The TRUD domain of tRNA pseudouridine synthase D from Wolinella succinogenes poses a problem of mixed chemistry. Along the helices of this site, aromatic and aliphatic side chains lie among lysines, glutamates and small polar groups, so a binder has to cover greasy surface without burying charges unpaired. The binder here is an 85-residue helical minibinder. All structures and binding outcomes below come from computational prediction, and none is measured.

Target sequence: GIPNYFGYQRFGNDGNNHEIGRKIAHGEQRVTSPKRRTFLLSAYQSKLFNEWLKERIKLSKILAEFTPSEASRLAPMIPVEQLKALQKQPHPFKILPGEILHHYPHGKIFVAEDMEEESRRFVEKDIVPAGLLSGTKAKSSEGIAHLYEAPFIDEKIQEQGSRRLAWI

Starting binder, the first parent sequence: HDEETRRAEKEILRYAVERQLEALVEKDGLTREDAEDAFMSGLREFARARGYPPIKTVEDFVDFMWEAVVDDLRALLRRVRGESS

## Round 1: position 24

The leucine 24 to threonine variant is predicted to be a far weaker binder than the parent sequence. Leu24, on binder helix 1, rests against target Ser42. With the shorter, more polar threonine, the binder cannot be placed reliably, so no new contacts can be read.

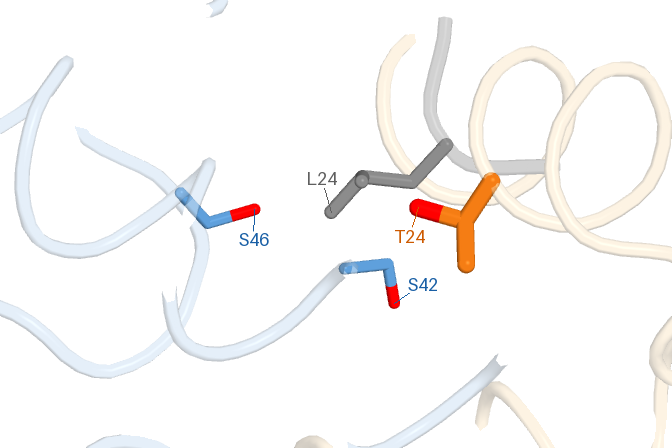
Leucine 24 to threonine, with the old side chain in gray, the new one in orange, and target Ser42 and Ser46 in blue. In every panel, a dashed line is a polar contact in that particular model; the text follows the consensus of the predictions, so the two can differ.

## Round 2: positions 37, 39 and 41

Our calculations indicate that aspartate 37 to glutamate, phenylalanine 39 to leucine and serine 41 to glutamate together strongly disfavor complex formation. On binder helix 2, Asp37 meets the target's Phe39, and Ser41 meets target Asp14 and Asn17. The binder's own Phe39 lies against target Ser46, Phe49 and Asn50. The variant has no dependable bound structure, and no single change can be blamed.

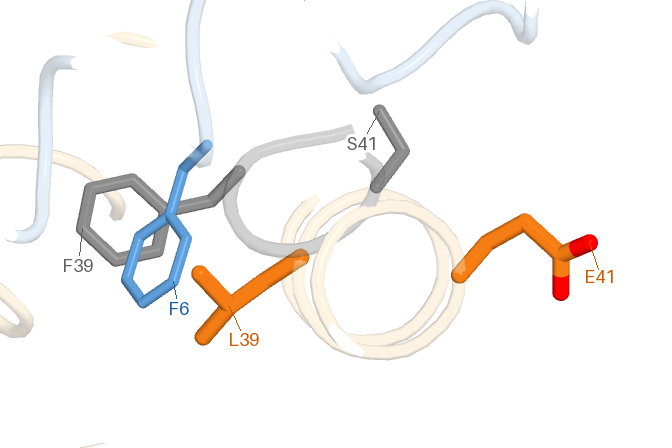
Phenylalanine 39 to leucine and serine 41 to glutamate, with the old binder laid onto the new pose and target Phe6 drawn.

## Round 3: position 38

Alanine 38 to tyrosine appears highly detrimental to predicted binding. This helix 2 alanine nestles among target Phe39, Ser42 and Ala43. No convincing complex forms with tyrosine, probably because a space suited to a methyl group cannot take a ring.

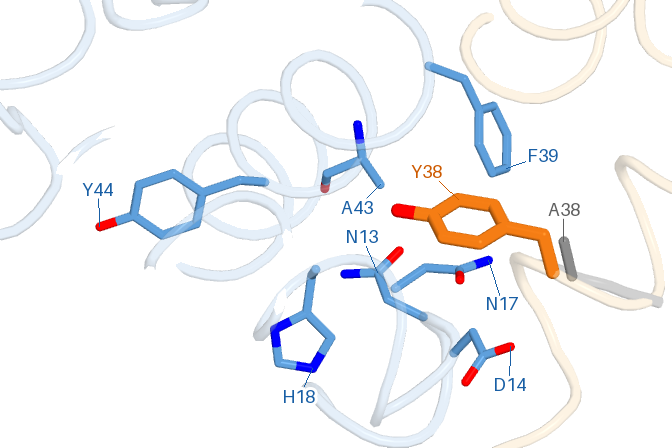
Alanine 38 to tyrosine, with the old binder laid onto the new pose near target Asn17, Phe39 and Ala43.

## Round 4: position 73

For leucine 73 to arginine, computed binding to the target is lower. Leu73, on binder helix 4, leans on target Lys61, whereas arginine forms a salt bridge with target Glu65. The binder shifts, and its Glu9 loses a salt bridge to target Lys61. The new ion pair apparently fails to repay the disturbance.

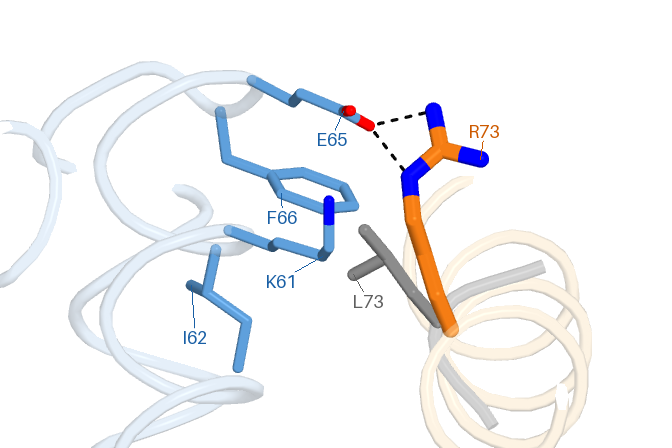
Leucine 73 to arginine, with target Lys61, Ile62, Glu65 and Phe66.

## Round 5: position 41

The serine 41 to histidine variant is probably a weaker binder than the parent sequence, as modelled. Histidine keeps serine's neighbors, target Asp14 and Asn17, and adds hydrogen bonds to them and to the target backbone from Asn13 to Asn17. Binder Asp28, however, loses its hydrogen bond to target Ser42, which may help offset the local gain.

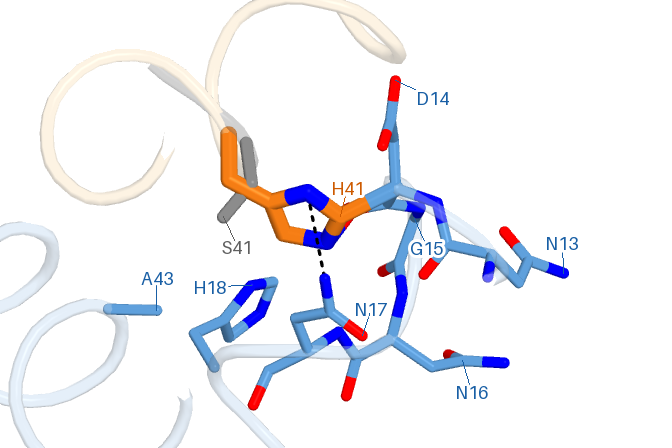
Serine 41 to histidine, with target Asn13 through His18 and Ala43.

## Round 6: position 41

Our calculations indicate that serine 41 to asparagine strongly disfavors complex formation. Asparagine might seem suited to target Asp14 and Asn17, yet the binder finds no settled position. The contacts do not explain why.

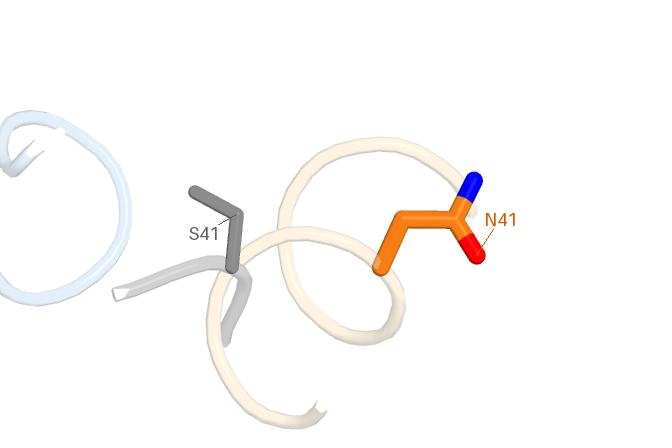
Serine 41 to asparagine, with the old binder laid onto the new pose and no target residue close enough to draw.

## Round 7: position 80

Valine 80 to tryptophan appears severely detrimental to modelled binding. Val80, late in binder helix 4, touches target Glu70 and Leu74. The variant yields no trustworthy complex, perhaps because the indole is too bulky here.

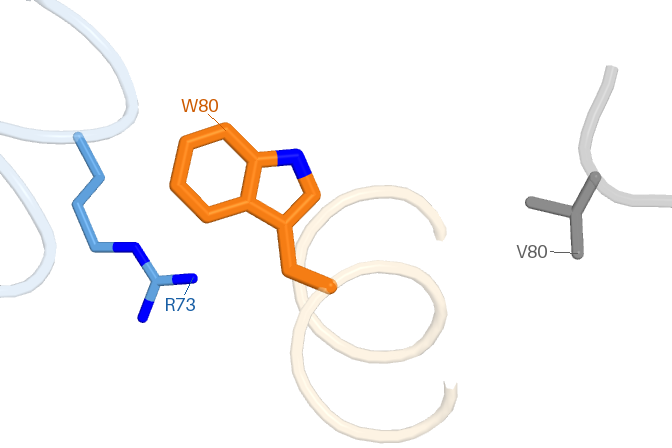
Valine 80 to tryptophan, with the old binder laid onto the new pose near target Arg73.

## Round 8: position 69

For valine 69 to tyrosine, predicted binding is much lower. This helix 4 valine fits against target Lys54 and Ile57. Tyrosine leaves the binder's placement uncertain, plausibly because its ring holds the helices apart. The starting design is still the parent sequence.

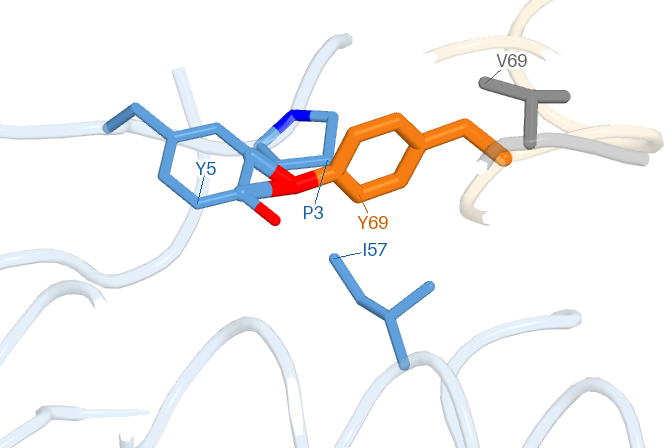
Valine 69 to tyrosine, with the old binder laid onto the new pose near target Pro3, Tyr5 and Ile57.

## Round 9: position 16

The alanine 16 to phenylalanine variant is predicted to be a far stronger binder than the parent sequence. From helix 1, alanine reaches only target Leu53. Phenylalanine also reaches target Phe49, Trp52, Phe93, Pro129 and Gly131, suggesting that it fills a hydrophobic, aromatic pocket that alanine leaves mostly empty. The change is carried forward.

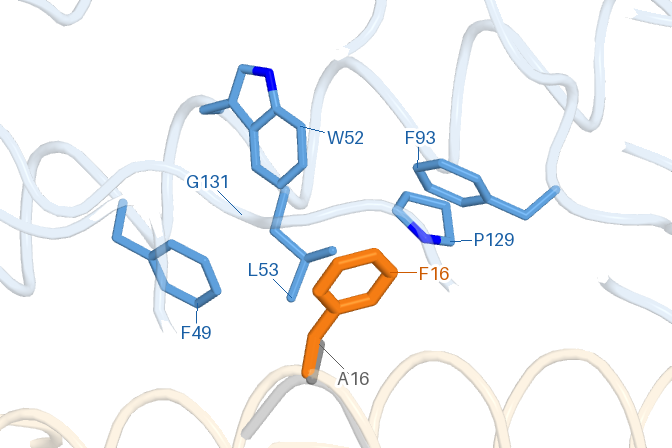
Alanine 16 to phenylalanine, with target Phe49, Trp52, Leu53, Phe93, Pro129 and Gly131.

## Round 10: position 12

Our calculations indicate that isoleucine 12 to valine slightly favors complex formation. On helix 1, isoleucine touches target His91, Pro92 and Phe93, while valine retains only Phe93. The contacts do not account for the small gain, but Val12 joins the parent sequence.

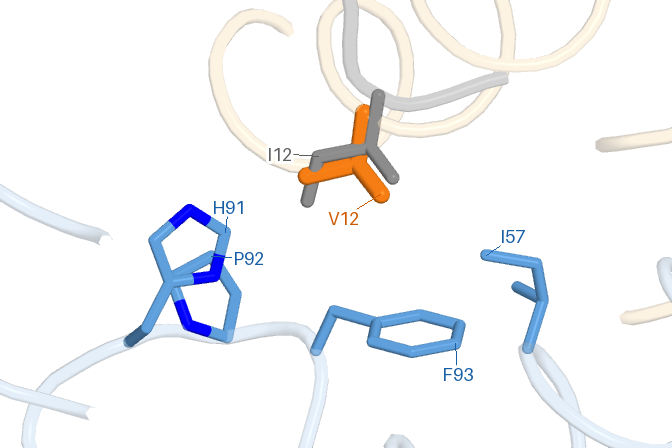
Isoleucine 12 to valine, with target Ile57, His91, Pro92 and Phe93.

## Round 11: positions 16, 22 and 38

Combining phenylalanine 16 to threonine, glutamate 22 to tyrosine and alanine 38 to valine appears slightly detrimental to predicted binding. The binder shifts, and its Thr16 trades the aromatic pocket for hydrogen bonds to the backbone of target Ala166 and Ile168, which may cushion the loss. Binder Val38 keeps target Phe39 and Ser42 but loses Ala43. Binder position 22 makes no lasting contact in either form. The changes are not kept.

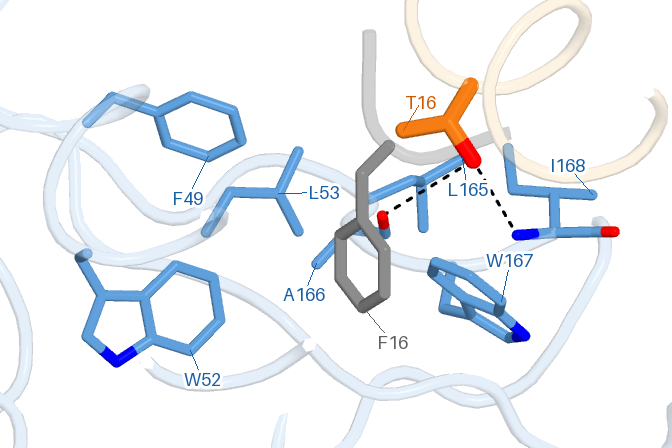
Phenylalanine 16 to threonine, with target Phe49, Trp52, Leu53 and Leu165 through Ile168.

## Round 12: positions 26, 28 and 50

For glutamate 26 to isoleucine, aspartate 28 to serine and arginine 50 to leucine, computed binding is about steady. On binder helix 1, Ile26 picks up target Ile168, while Ser28 only grazes target Thr38 and Ser42, giving up aspartate's hydrogen bond. On helix 3, position 50 exchanges target Tyr8 for Pro3. Gains and losses may cancel, and the parent sequence stays.

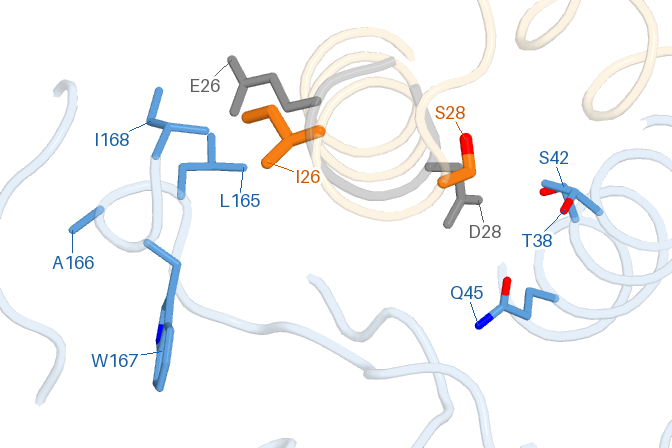
Aspartate 28 to serine and glutamate 26 to isoleucine, with target Thr38, Ser42, Trp167 and Ile168.

## Round 13: position 22

The glutamate 22 to tyrosine variant is predicted to be a weaker binder than the parent sequence. This helix 1 glutamate has no consistent partner, while tyrosine reaches target Ala166. Meanwhile binder Lys27 loses target Gln160, and binder Asp28 loses target Thr38, so the new contact may cost more than it brings. Since this change is unfavorable alone, the dip in round 11 cannot simply be assigned to binder Thr16.

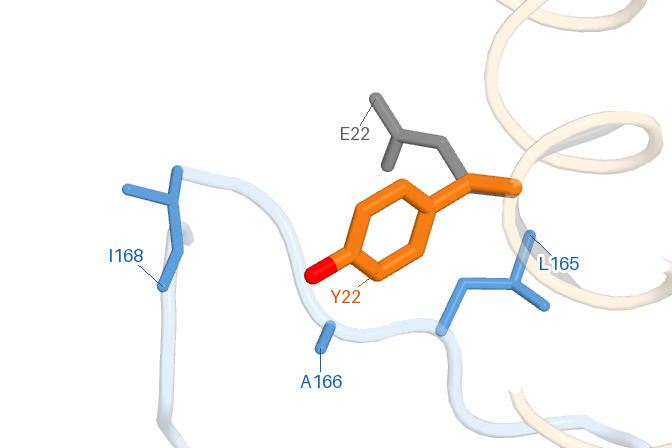
Glutamate 22 to tyrosine, with target Leu165, Ala166 and Ile168.

## Round 14: positions 27, 41 and 72

Our calculations indicate that lysine 27 to tyrosine, serine 41 to threonine and aspartate 72 to tyrosine together strongly disfavor complex formation. In the parent sequence, Lys27 hydrogen bonds to the backbone of target Gln160, Ser41 touches target Asn17, and Asp72 forms salt bridges with target Lys54 and Lys58. No reliable complex remains. Losing those ion pairs could matter, but the effects cannot be separated.

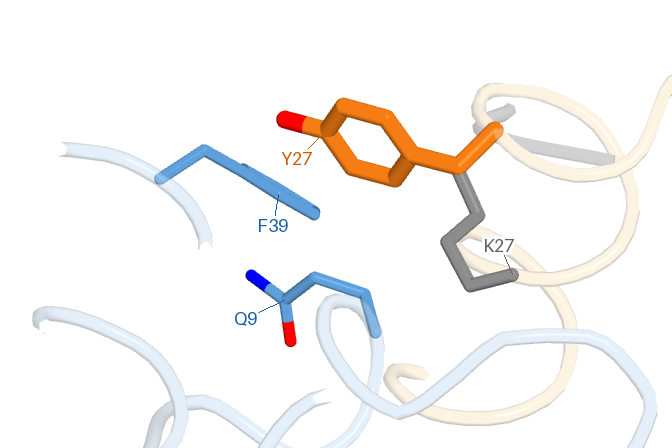
Lysine 27 to tyrosine, with the old binder laid onto the new pose near target Gln9 and Phe39.

## Round 15: positions 12, 13 and 43

Combining valine 12 to isoleucine, leucine 13 to isoleucine and leucine 43 to histidine appears beneficial to predicted binding. Binder Ile12 extends beyond target Phe93 to Ile57, His91 and Pro92, and binder position 13 switches from target Leu53 to Ile57. In a binder loop, His43 meets target Lys47 and Asn50, where leucine has no regular contact, and the neighboring Gly42 backbone gains a hydrogen bond to that lysine. Either region could supply the gain, and all three changes are carried forward.

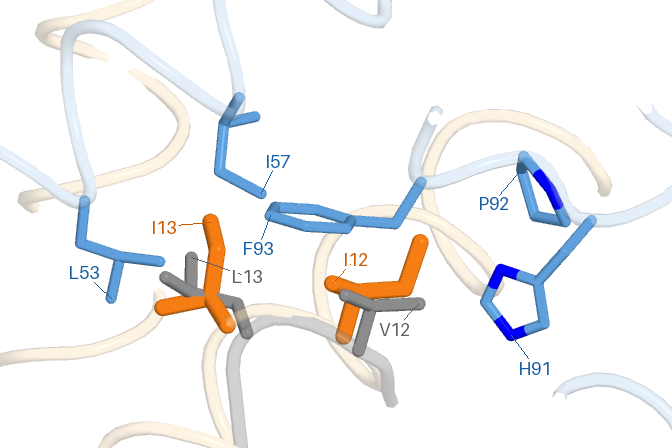
Valine 12 to isoleucine and leucine 13 to isoleucine, with target Leu53, Ile57, His91, Pro92 and Phe93.

## Round 16: position 9

For glutamate 9 to leucine, modelled binding is essentially steady. This helix 1 glutamate pairs with target Lys61 but sits near the like charge of target Glu65. Leucine instead lies against target Ile57, Ser60, Lys61, Pro92 and Phe93. Nonpolar contact seems an even trade for the salt bridge, and the change is not kept.

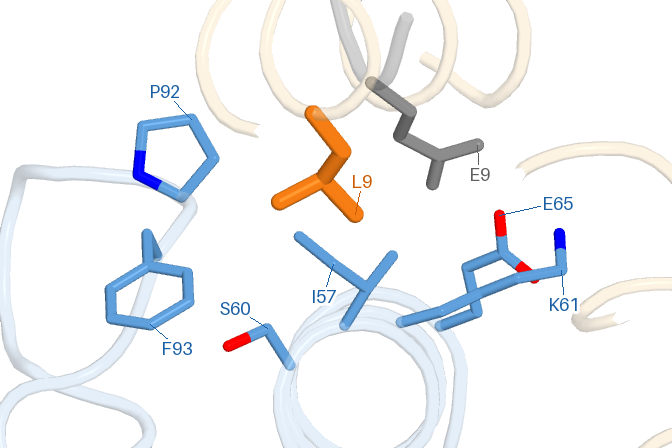
Glutamate 9 to leucine, with target Ile57, Ser60, Lys61, Glu65, Pro92 and Phe93.

## What the predictions favor

The best design is the parent sequence from round 15, which differs from the start at Ile13, Phe16 and His43. It is predicted to bind far better than the starting design, with a confidently modelled interface.

Final binder: HDEETRRAEKEIIRYFVERQLEALVEKDGLTREDAEDAFMSGHREFARARGYPPIKTVEDFVDFMWEAVVDDLRALLRRVRGESS

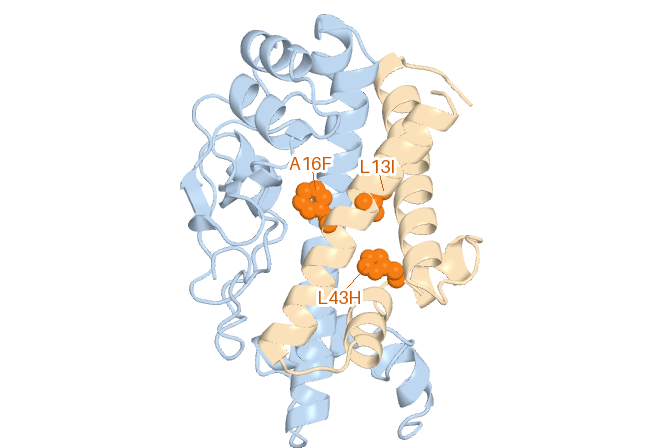
The whole final complex, with the target in pale blue, the binder in pale orange and side chains that differ from the start as orange spheres.

The predictions most clearly favor phenylalanine at binder position 16, set among target Phe49, Trp52, Leu53 and Phe93. Nearby, they favor branched aliphatic side chains at binder positions 12 and 13, although Ile13 is supported only in combination with Ile12 and the loop residue His43.

Elsewhere on the binder, the favored design keeps a small Ala38, an aromatic Phe39, and aliphatic Leu24, Val69, Leu73 and Val80. Polar pairs surround this packing: binder Lys27 with target Gln45, binder Asp28 with target Ser42, binder Asp72 with target Lys54, and binder Arg81 with target Glu70. Binder position 9 accepts either glutamate or leucine.

The predictions argue against large rings at binder positions 38, 69 and 80, threonine at 24, arginine at 73 and tyrosine at 22. Serine remains preferred at 41, where asparagine fares far worse and histidine probably worse. A new contact is best judged alongside what the rest of the interface gives up to make it.